# Reading the interface of a minibinder against a DUF6881 protein

The target is a bacterial protein containing a DUF6881 domain.

Target sequence: MRYLKTHWHHDHPDEPVLIYSEIDADRAETRKVEVYRDGRHDWADERESTGSTFLAEVDMPDDEEFAAIAADPEFSPEWIERAEFEQAWAKARER

Its site combines a hydrophobic patch, including Trp8, Ile19, Ile69 and Phe75, with a long loop running through Phe54 and Glu57. Acidic side chains border both.

The binder is a helical minibinder of 87 residues, which meets the site mainly through helix 4 and the tail that follows it.

Starting sequence: SSPTFERLSPKQKEIVKSLIRRAFELAGKLKSTEGKAQKRAFKQWKELFEELLRAKKKYKEADMQAELAKLTLLFALLNVRPNADNQ

Predicted complex (target, then binder):
Amino acid sequence: MRYLKTHWHHDHPDEPVLIYSEIDADRAETRKVEVYRDGRHDWADERESTGSTFLAEVDMPDDEEFAAIAADPEFSPEWIERAEFEQAWAKARER
Amino acid sequence: SSPTFERLSPKQKEIVKSLIRRAFELAGKLKSTEGKAQKRAFKQWKELFEELLRAKKKYKEADMQAELAKLTLLFALLNVRPNADNQ
Repeated sequence: MRYLKTHWHHDHPDEPVLIYSEIDADRAETRKVEVYRDGRHDWADERESTGSTFLAEVDMPDDEEFAAIAADPEFSPEWIERAEFEQAWAKARER
Repeated sequence: SSPTFERLSPKQKEIVKSLIRRAFELAGKLKSTEGKAQKRAFKQWKELFEELLRAKKKYKEADMQAELAKLTLLFALLNVRPNADNQ
């Protein structure tokens, strides 16, 4: 498992601005936390979801693609430790 | 728009803009429809992702590859799963 934290810089009113992803060895997303401008935390796993948050239906970018994405100001992806993901996950589940 | 996008050829710019526009249109349809209409929108979304994959294989220029990588992440971040009644 790898853990990704993505800041998404955009002007869309109803899309998340911060996304936490748990990603397996096949680049499938297995857990997600989405944080919105108002601070709302929604979550999804393979069995259920909250709000309009759903797991990605496509494979996540590979490492070469993430390197190119990181150079662009629209997205700020960062690989994180499991502990940081679990903190966001626990917060989303409590609210 | 990004500096990388601005360096694309006119044809490449139109391909990227079309993919983005259609991705948001289909994501919106998936959030706002049900039943048969939602199933059609989800099929169209999967076909659009396959179009993205073909573009990634066809266009090898660094700037275009960078824009298509951003689109890959955008497709992963858009909330497009149909509800249980449409699966």

Every structure and every effect on binding described here is predicted by computation, not measured. Each candidate adds mutations to the template, meaning the best binder so far, and is compared with it.

## 1. Phe49Val/Asn79Gly

Binder Phe49, in helix 3, rests on target Val58. In the tail, Asn79 hydrogen-bonds to target Glu34 and the backbone of target Ser52 and Phe54.

The candidate comes out far ahead in the prediction and becomes the template. Val49 keeps the old contact, while Gly79 only grazes the target and neighboring Val80 gains a backbone hydrogen bond with target Leu55. Glycine may let the tail lie closer to the target loop, though neither mutation is tested alone.

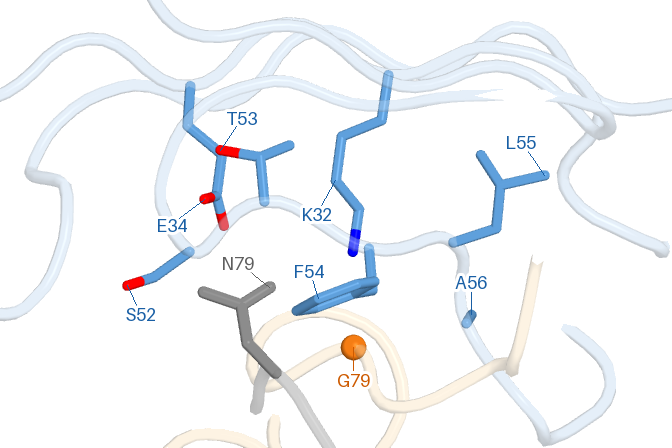
Asn79Gly near target Glu34, Ser52, Phe54 and Leu55, with the old side chain gray, the new one orange and target residues blue. These views use one predicted model apiece and draw its polar contacts as dashes; a bond that most other predictions lack is treated as absent in the text.

## 2. Val49Asn/Leu73Ile

Binder Val49 touches target Val58, and Leu73, in helix 4, nestles among target Pro61, Phe66, Ile69 and Phe75.

Predicted binding is greatly reduced. The binder shifts, Ile73 loses target Pro61 and Phe66, and Asn49 lies against target Glu57 and Val58. Isoleucine branches closer to the backbone and may fill the pocket poorly, but placing polar asparagine against a valine could also be costly.

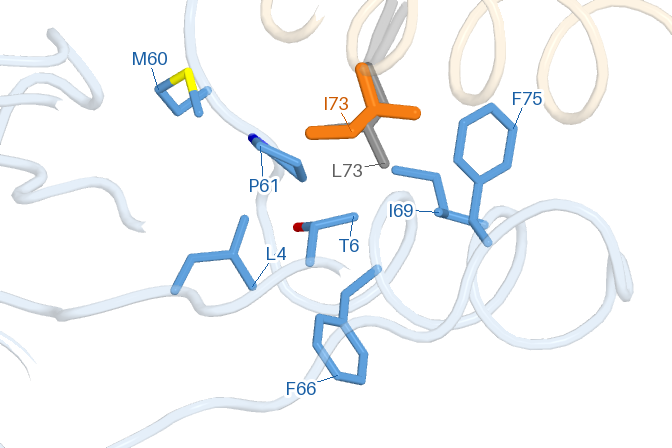
Leu73Ile among target Pro61, Phe66, Ile69 and Phe75.

## 3. Val49Phe/Phe75Ile

Both binder positions face target Val58, which Val49 contacts and binder Phe75 only brushes.

This pair underperforms in silico. Both new side chains meet target Val58, but binder Arg81 loses its backbone hydrogen bond with target Leu55. Repacking around the valine may disturb the tail.

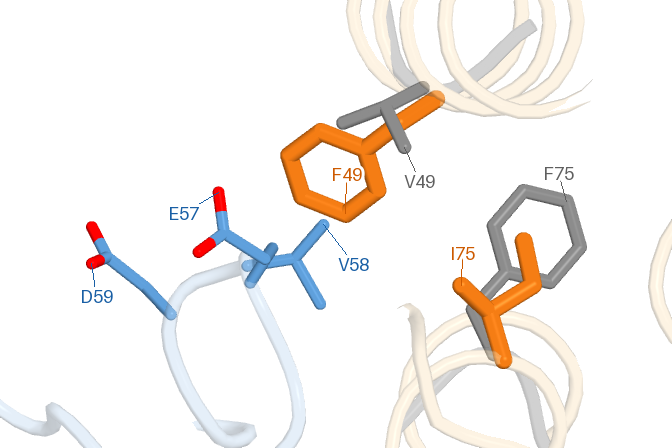
Val49Phe/Phe75Ile beside target Glu57, Val58 and Asp59.

## 4. Asn83Tyr

In the binder's tail, Asn83 lies against target Arg47 and Glu48 and hydrogen-bonds to target Ser49.

The mutation is computed to be unfavorable. Tyr83 bonds instead to the backbone of target Asp45 and Glu48, while binder Arg81 and Asp85 lose hydrogen bonds. Accommodating the ring probably unsettles its neighbors.

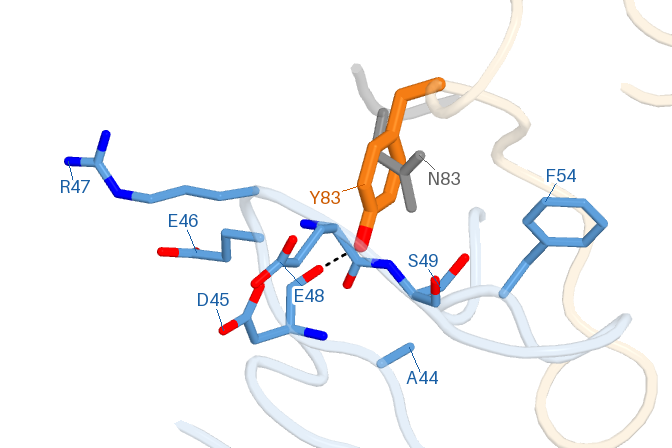
Asn83Tyr with target Asp45, Arg47, Glu48 and Ser49.

## 5. Leu73Ile/Ala84Trp

Binder Leu73 occupies the hydrophobic pocket, and Ala84 shares a backbone hydrogen bond with target Arg47.

The candidate falls far behind in the prediction. Ile73 again misses target Phe66, and Trp84 finds no stable partner. A second setback with isoleucine suggests that leucine's shape matters, although another mutation accompanies it each time.

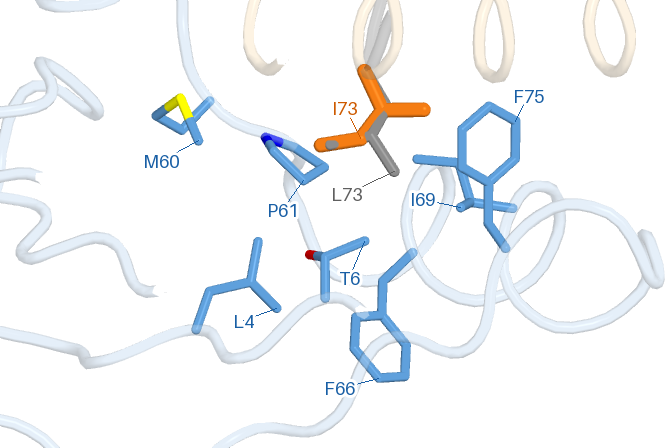
Leu73Ile surrounded by target Met60, Pro61, Phe66, Ile69 and Phe75.

## 6. Phe75Asn/Gly79Ala

Binder Phe75 skims target Val58, while Gly79 lightly meets target Lys32 and the stretch from Phe54 to Ala56.

Together these mutations are expected to reduce affinity sharply. The binder cannot be placed reliably, so contacts offer no explanation. Crowding at position 79 or lost hydrophobic bulk in helix 4 are only possibilities.

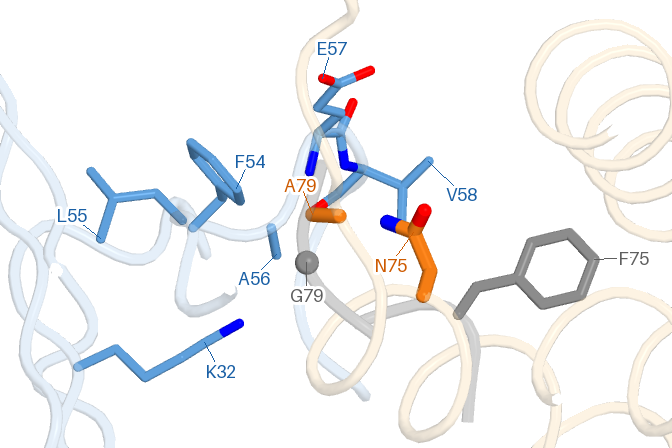
Phe75Asn/Gly79Ala with target Lys32, Phe54, Leu55 and Val58.

## 7. Asp85Asn

Near the binder's end, Asp85 hydrogen-bonds to the backbone of target Ser49.

Predicted binding is improved, and Asn85 joins the template. It keeps that bond and also settles against target Glu48. Removing a negative charge while preserving size likely eases the approach to this acidic loop.

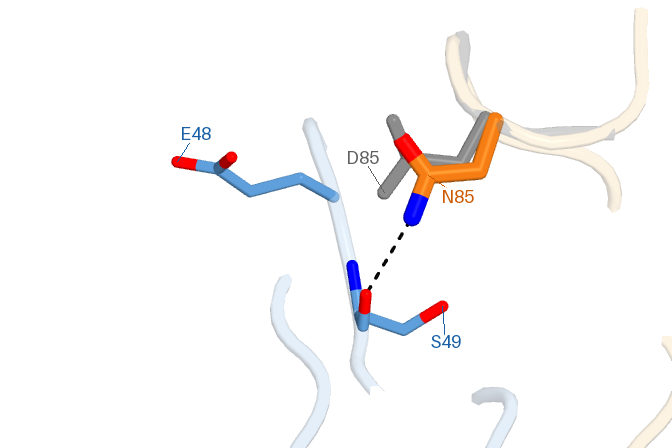
Asp85Asn next to target Glu48 and Ser49.

## 8. Ala66Phe

Ala66, in binder helix 4, makes only glancing contact with target Ala68.

The candidate underperforms by a wide margin in silico. The new ring reaches target Ala68 and Asp72, but binder Lys31 loses its hydrogen bond to target Ser52, and binder Asn83 leaves target Phe54. Bulk at this edge may alter how the whole binder sits.

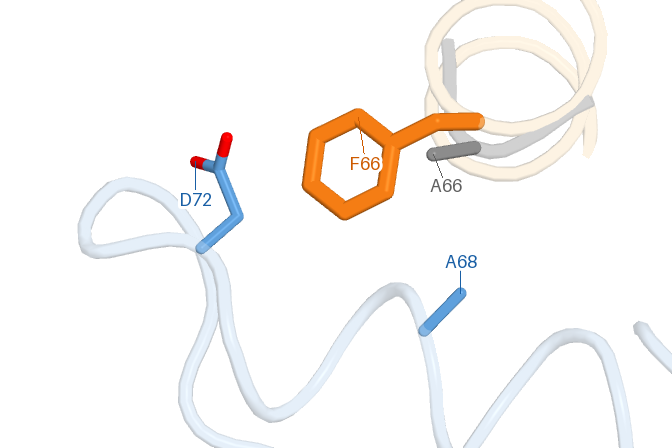
Ala66Phe opposite target Ala68 and Asp72.

## 9. Lys31Val/Gly79His

Binder Lys31, in helix 2, leans on target Phe54 and bonds to the backbone of target Ser52. Gly79 sits close to the same loop.

The combination is computed to be strongly unfavorable. Val31 has no lasting contact. His79 hydrogen-bonds to target Glu34, Tyr36 and Ser52, yet the backbone bond from binder Val80 to target Leu55 disappears. That bond is also absent with Asn79, suggesting that a side chain here obstructs backbone pairing.

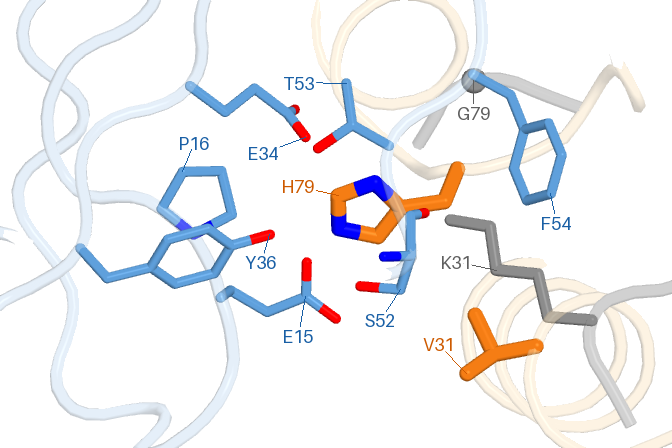
Lys31Val/Gly79His near target Glu34, Tyr36, Ser52 and Phe54.

## 10. Lys56Asn/Ala69Lys

Binder Lys56 forms a salt bridge with target Glu65, and binder Ala69 fits against target Glu65 and Ile69.

Predicted binding drops steeply. Lys69 takes over the salt bridge but loses target Ile69, Asn56 disengages, and binder Lys70 loses its bridge to target Glu74. The relocated charge may demand more room than this face of helix 4 allows.

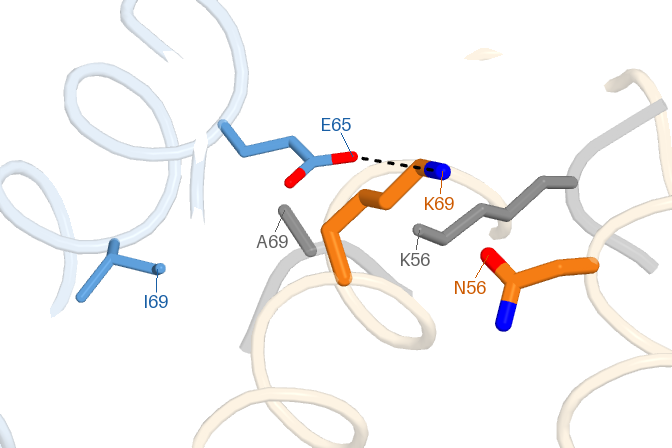
Lys56Asn/Ala69Lys facing target Glu65 and Ile69.

## 11. Glu34Arg/Val80Thr

Binder Glu34 lies in a loop without persistent target contact. Val80 pairs its backbone with target Leu55 and touches target Glu57.

This candidate outperforms the template in silico and replaces it. Arg34 also lacks a steady partner, Thr80 retains the backbone bond, and binder Trp45 gains a hydrogen bond to the backbone of target Glu57. Arginine may complement the target's overall negative charge, or threonine may suit the polar surroundings; their effects cannot be separated.

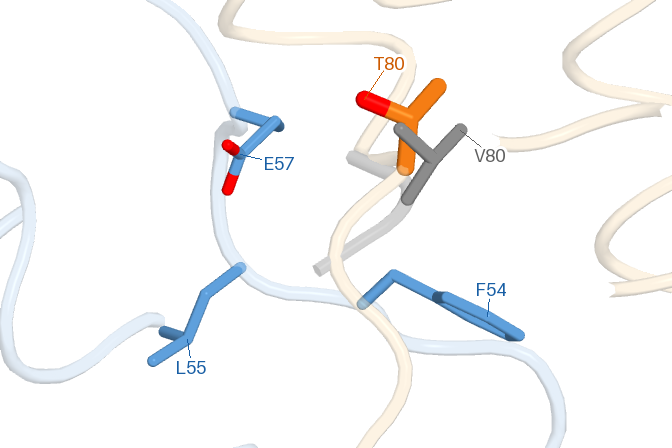
Val80Thr alongside target Phe54, Leu55 and Glu57.

## 12. Phe42Ile/Val49Leu

From binder helix 3, Phe42 presses on target Glu57 and Val49 on target Val58.

A large reduction in affinity is expected. Leu49 touches both target residues, but Ile42 makes no stable contact, and binder Trp45 loses its hold on target Glu57. Either the missing ring or the longer side chain at 49 could misalign the helix.

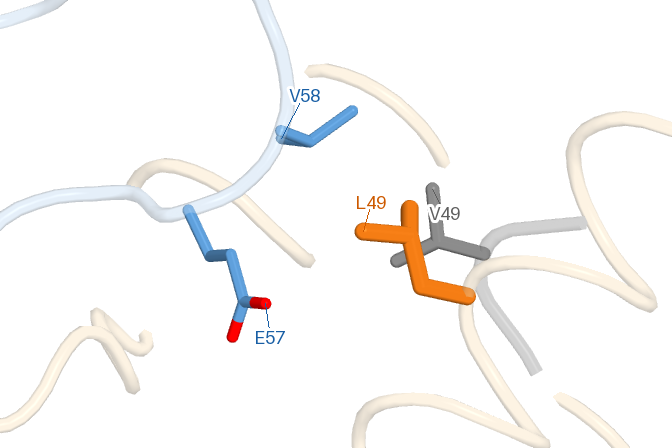
Val49Leu beside target Glu57 and Val58.

## 13. Ala76Gln/Thr80Val

Binder Ala76 touches target Met60, and its backbone bonds to target Lys32. Thr80 pairs with the backbone of target Leu55.

The prediction puts this candidate far behind. Gln76 keeps the alanine's contacts and adds target Ala56, but Val80 loses the backbone pairing. Since valine supports that pairing in earlier templates, crowding by glutamine is the likelier cause.

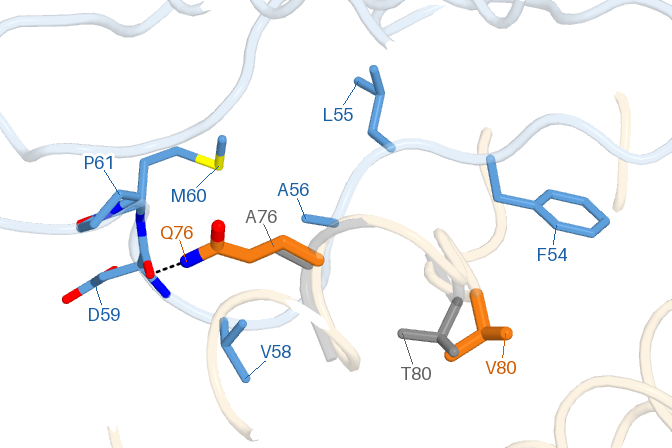
Ala76Gln/Thr80Val with target Phe54, Leu55, Ala56 and Met60.

## 14. Leu74Val

Binder Leu74 contacts the rings of target Trp8 and Phe75.

Predicted binding is essentially unchanged, and the template keeps leucine. Val74 still reaches target Phe75 but not Trp8. The loss may be tolerable because other binder residues, including Leu77, also cover that tryptophan.

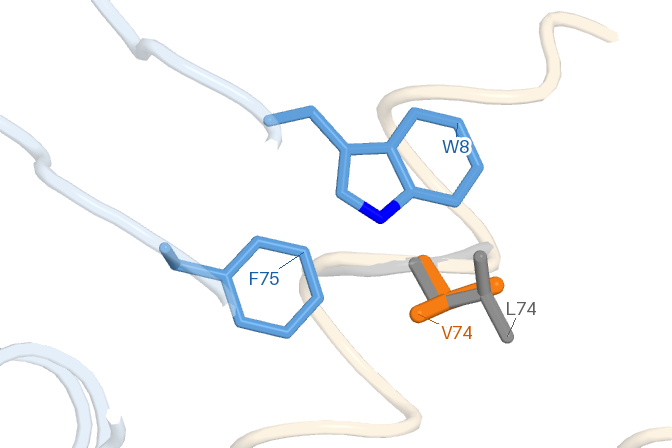
Leu74Val near target Trp8 and Phe75.

## 15. Ser1Asn/Trp45Phe

Binder Ser1 has no regular contact with the target. Trp45 lies against target Glu57 and hydrogen-bonds to its backbone.

The pair comes out behind in the prediction. Asn1 remains unengaged, while Phe45 preserves the packing without the hydrogen bond. Phenylalanine lacks tryptophan's ring NH donor, which plausibly accounts for the difference.

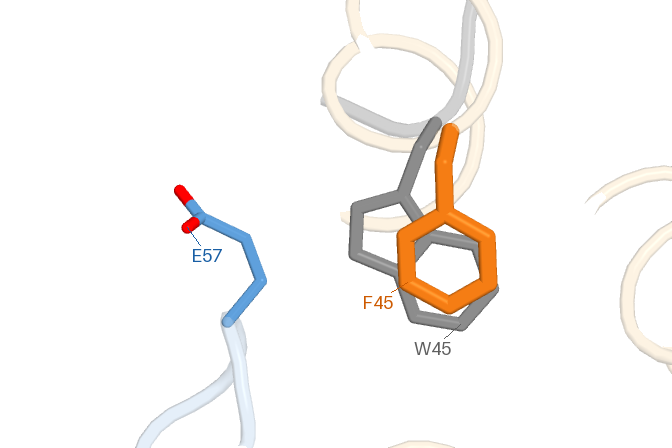
Trp45Phe next to target Glu57.

## 16. Ile20Arg/Leu30Val

In binder helix 2, Ile20 has no consistent target partner and Leu30 just reaches target Phe54.

The candidate performs about evenly with the template in silico and is not carried forward. Arg20 forms a salt bridge with target Glu74, and Val30 rests on target Phe54. However, binder Lys70 loses its own bridge to that glutamate and binder Trp45 loses its hydrogen bond, so gains and losses may cancel.

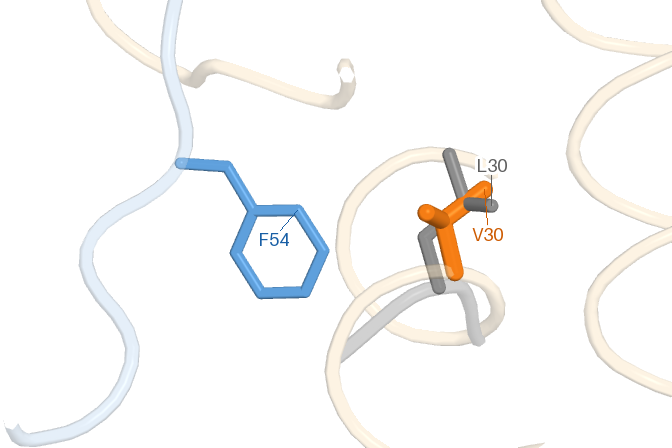
Leu30Val opposite target Phe54.

## 17. Leu77Lys

Binder Leu77 sits among target Thr6, Trp8, Ile19 and Phe75, with its backbone bonded to target Lys32.

This mutation is computed to be highly unfavorable. Lys77 forms salt bridges with target Glu15 and Glu34 but gives up target Thr6, Phe75 and Lys32. The ion pairs probably cannot repay the lost packing and the cost of bringing a charge into a hydrophobic patch.

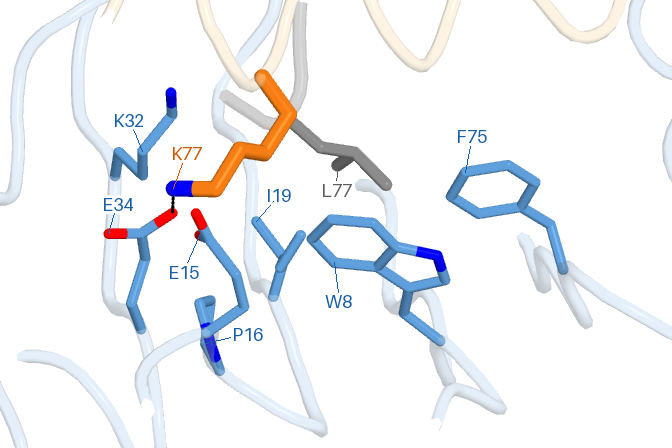
Leu77Lys among target Trp8, Glu15, Ile19, Glu34 and Phe75.

## 18. Asn86Ile

Binder Asn86 hydrogen-bonds to target Ser49 and touches target Phe54.

The change is expected to reduce affinity. Ile86 stays against the ring, but its side chain cannot hydrogen-bond, which likely loosens the end of the tail.

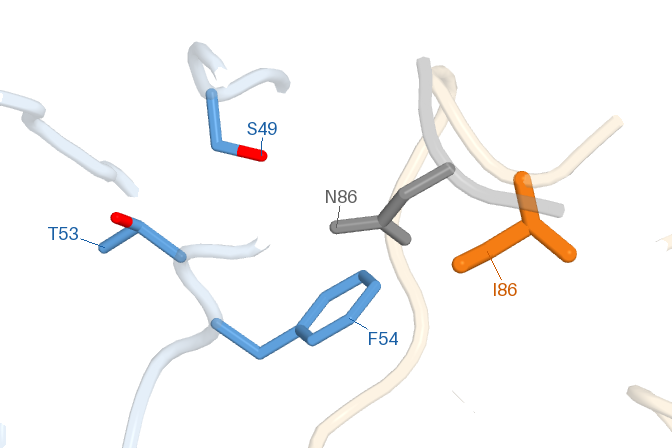
Asn86Ile with target Ser49, Thr53 and Phe54.

## 19. Ala76Asp/Pro82Met

Binder Ala76 faces target Met60, and Pro82 lies on target Phe54.

Predicted binding is much reduced. Asp76 presses against target Ala56, Val58 and Met60, while Met82 holds no steady contact. Aspartate, like glutamine, may be too large and polar here, though losing proline's rigidity could contribute.

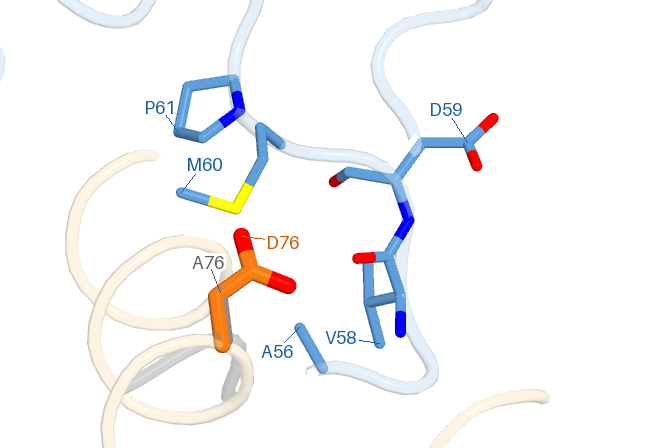
Ala76Asp beside target Ala56, Val58 and Met60.

## What this target wants from a binder

The best design is candidate 11, which carries Glu34Arg/Phe49Val/Asn79Gly/Val80Thr/Asp85Asn. It comes out far ahead of the start in the prediction, and its interface is modelled with confidence.

Final sequence: SSPTFERLSPKQKEIVKSLIRRAFELAGKLKSTRGKAQKRAFKQWKELVEELLRAKKKYKEADMQAELAKLTLLFALLGTRPNANNQ

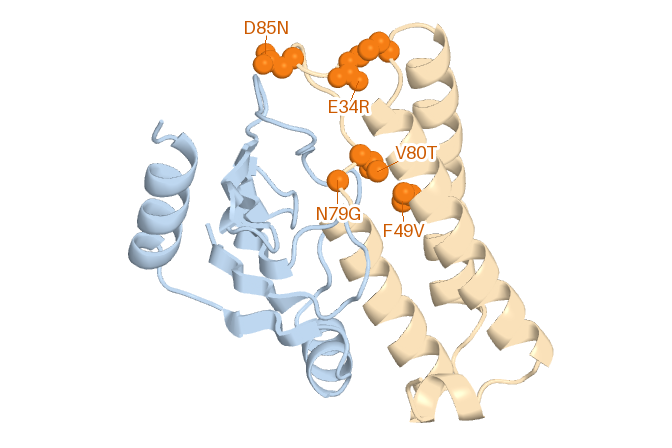
The final complex, with the target pale blue, the binder pale orange and side chains that differ from the start as orange spheres.

The predictions favor a hydrophobic center on binder helix 4. Leucine at 77 covers target Trp8 and Ile19, and leucine at 73 reaches target Phe66, while position 74 tolerates valine. Alanine is preferred at binder position 66, and apparently at 69 and 76. Around this center, binder Lys56 and Lys70 pair with the target's acidic rim.

Along the target's long loop, the favored designs use binder Phe42 and Trp45 against target Glu57, and a compact valine at 49 against target Val58. They have glycine at 79, followed by Thr80 and Arg81 pairing their backbones with target Leu55. These preferences come from paired mutations and are therefore less certain. Single mutations support asparagine at binder positions 83, 85 and 86, where it hydrogen-bonds to target Ser49 without adding negative charge.

The predictions argue against putting charge in the hydrophobic center, adding bulk where the two proteins approach closely, and trading backbone hydrogen bonds for side-chain contacts. A new contact should always be weighed against what the rest of the interface gives up.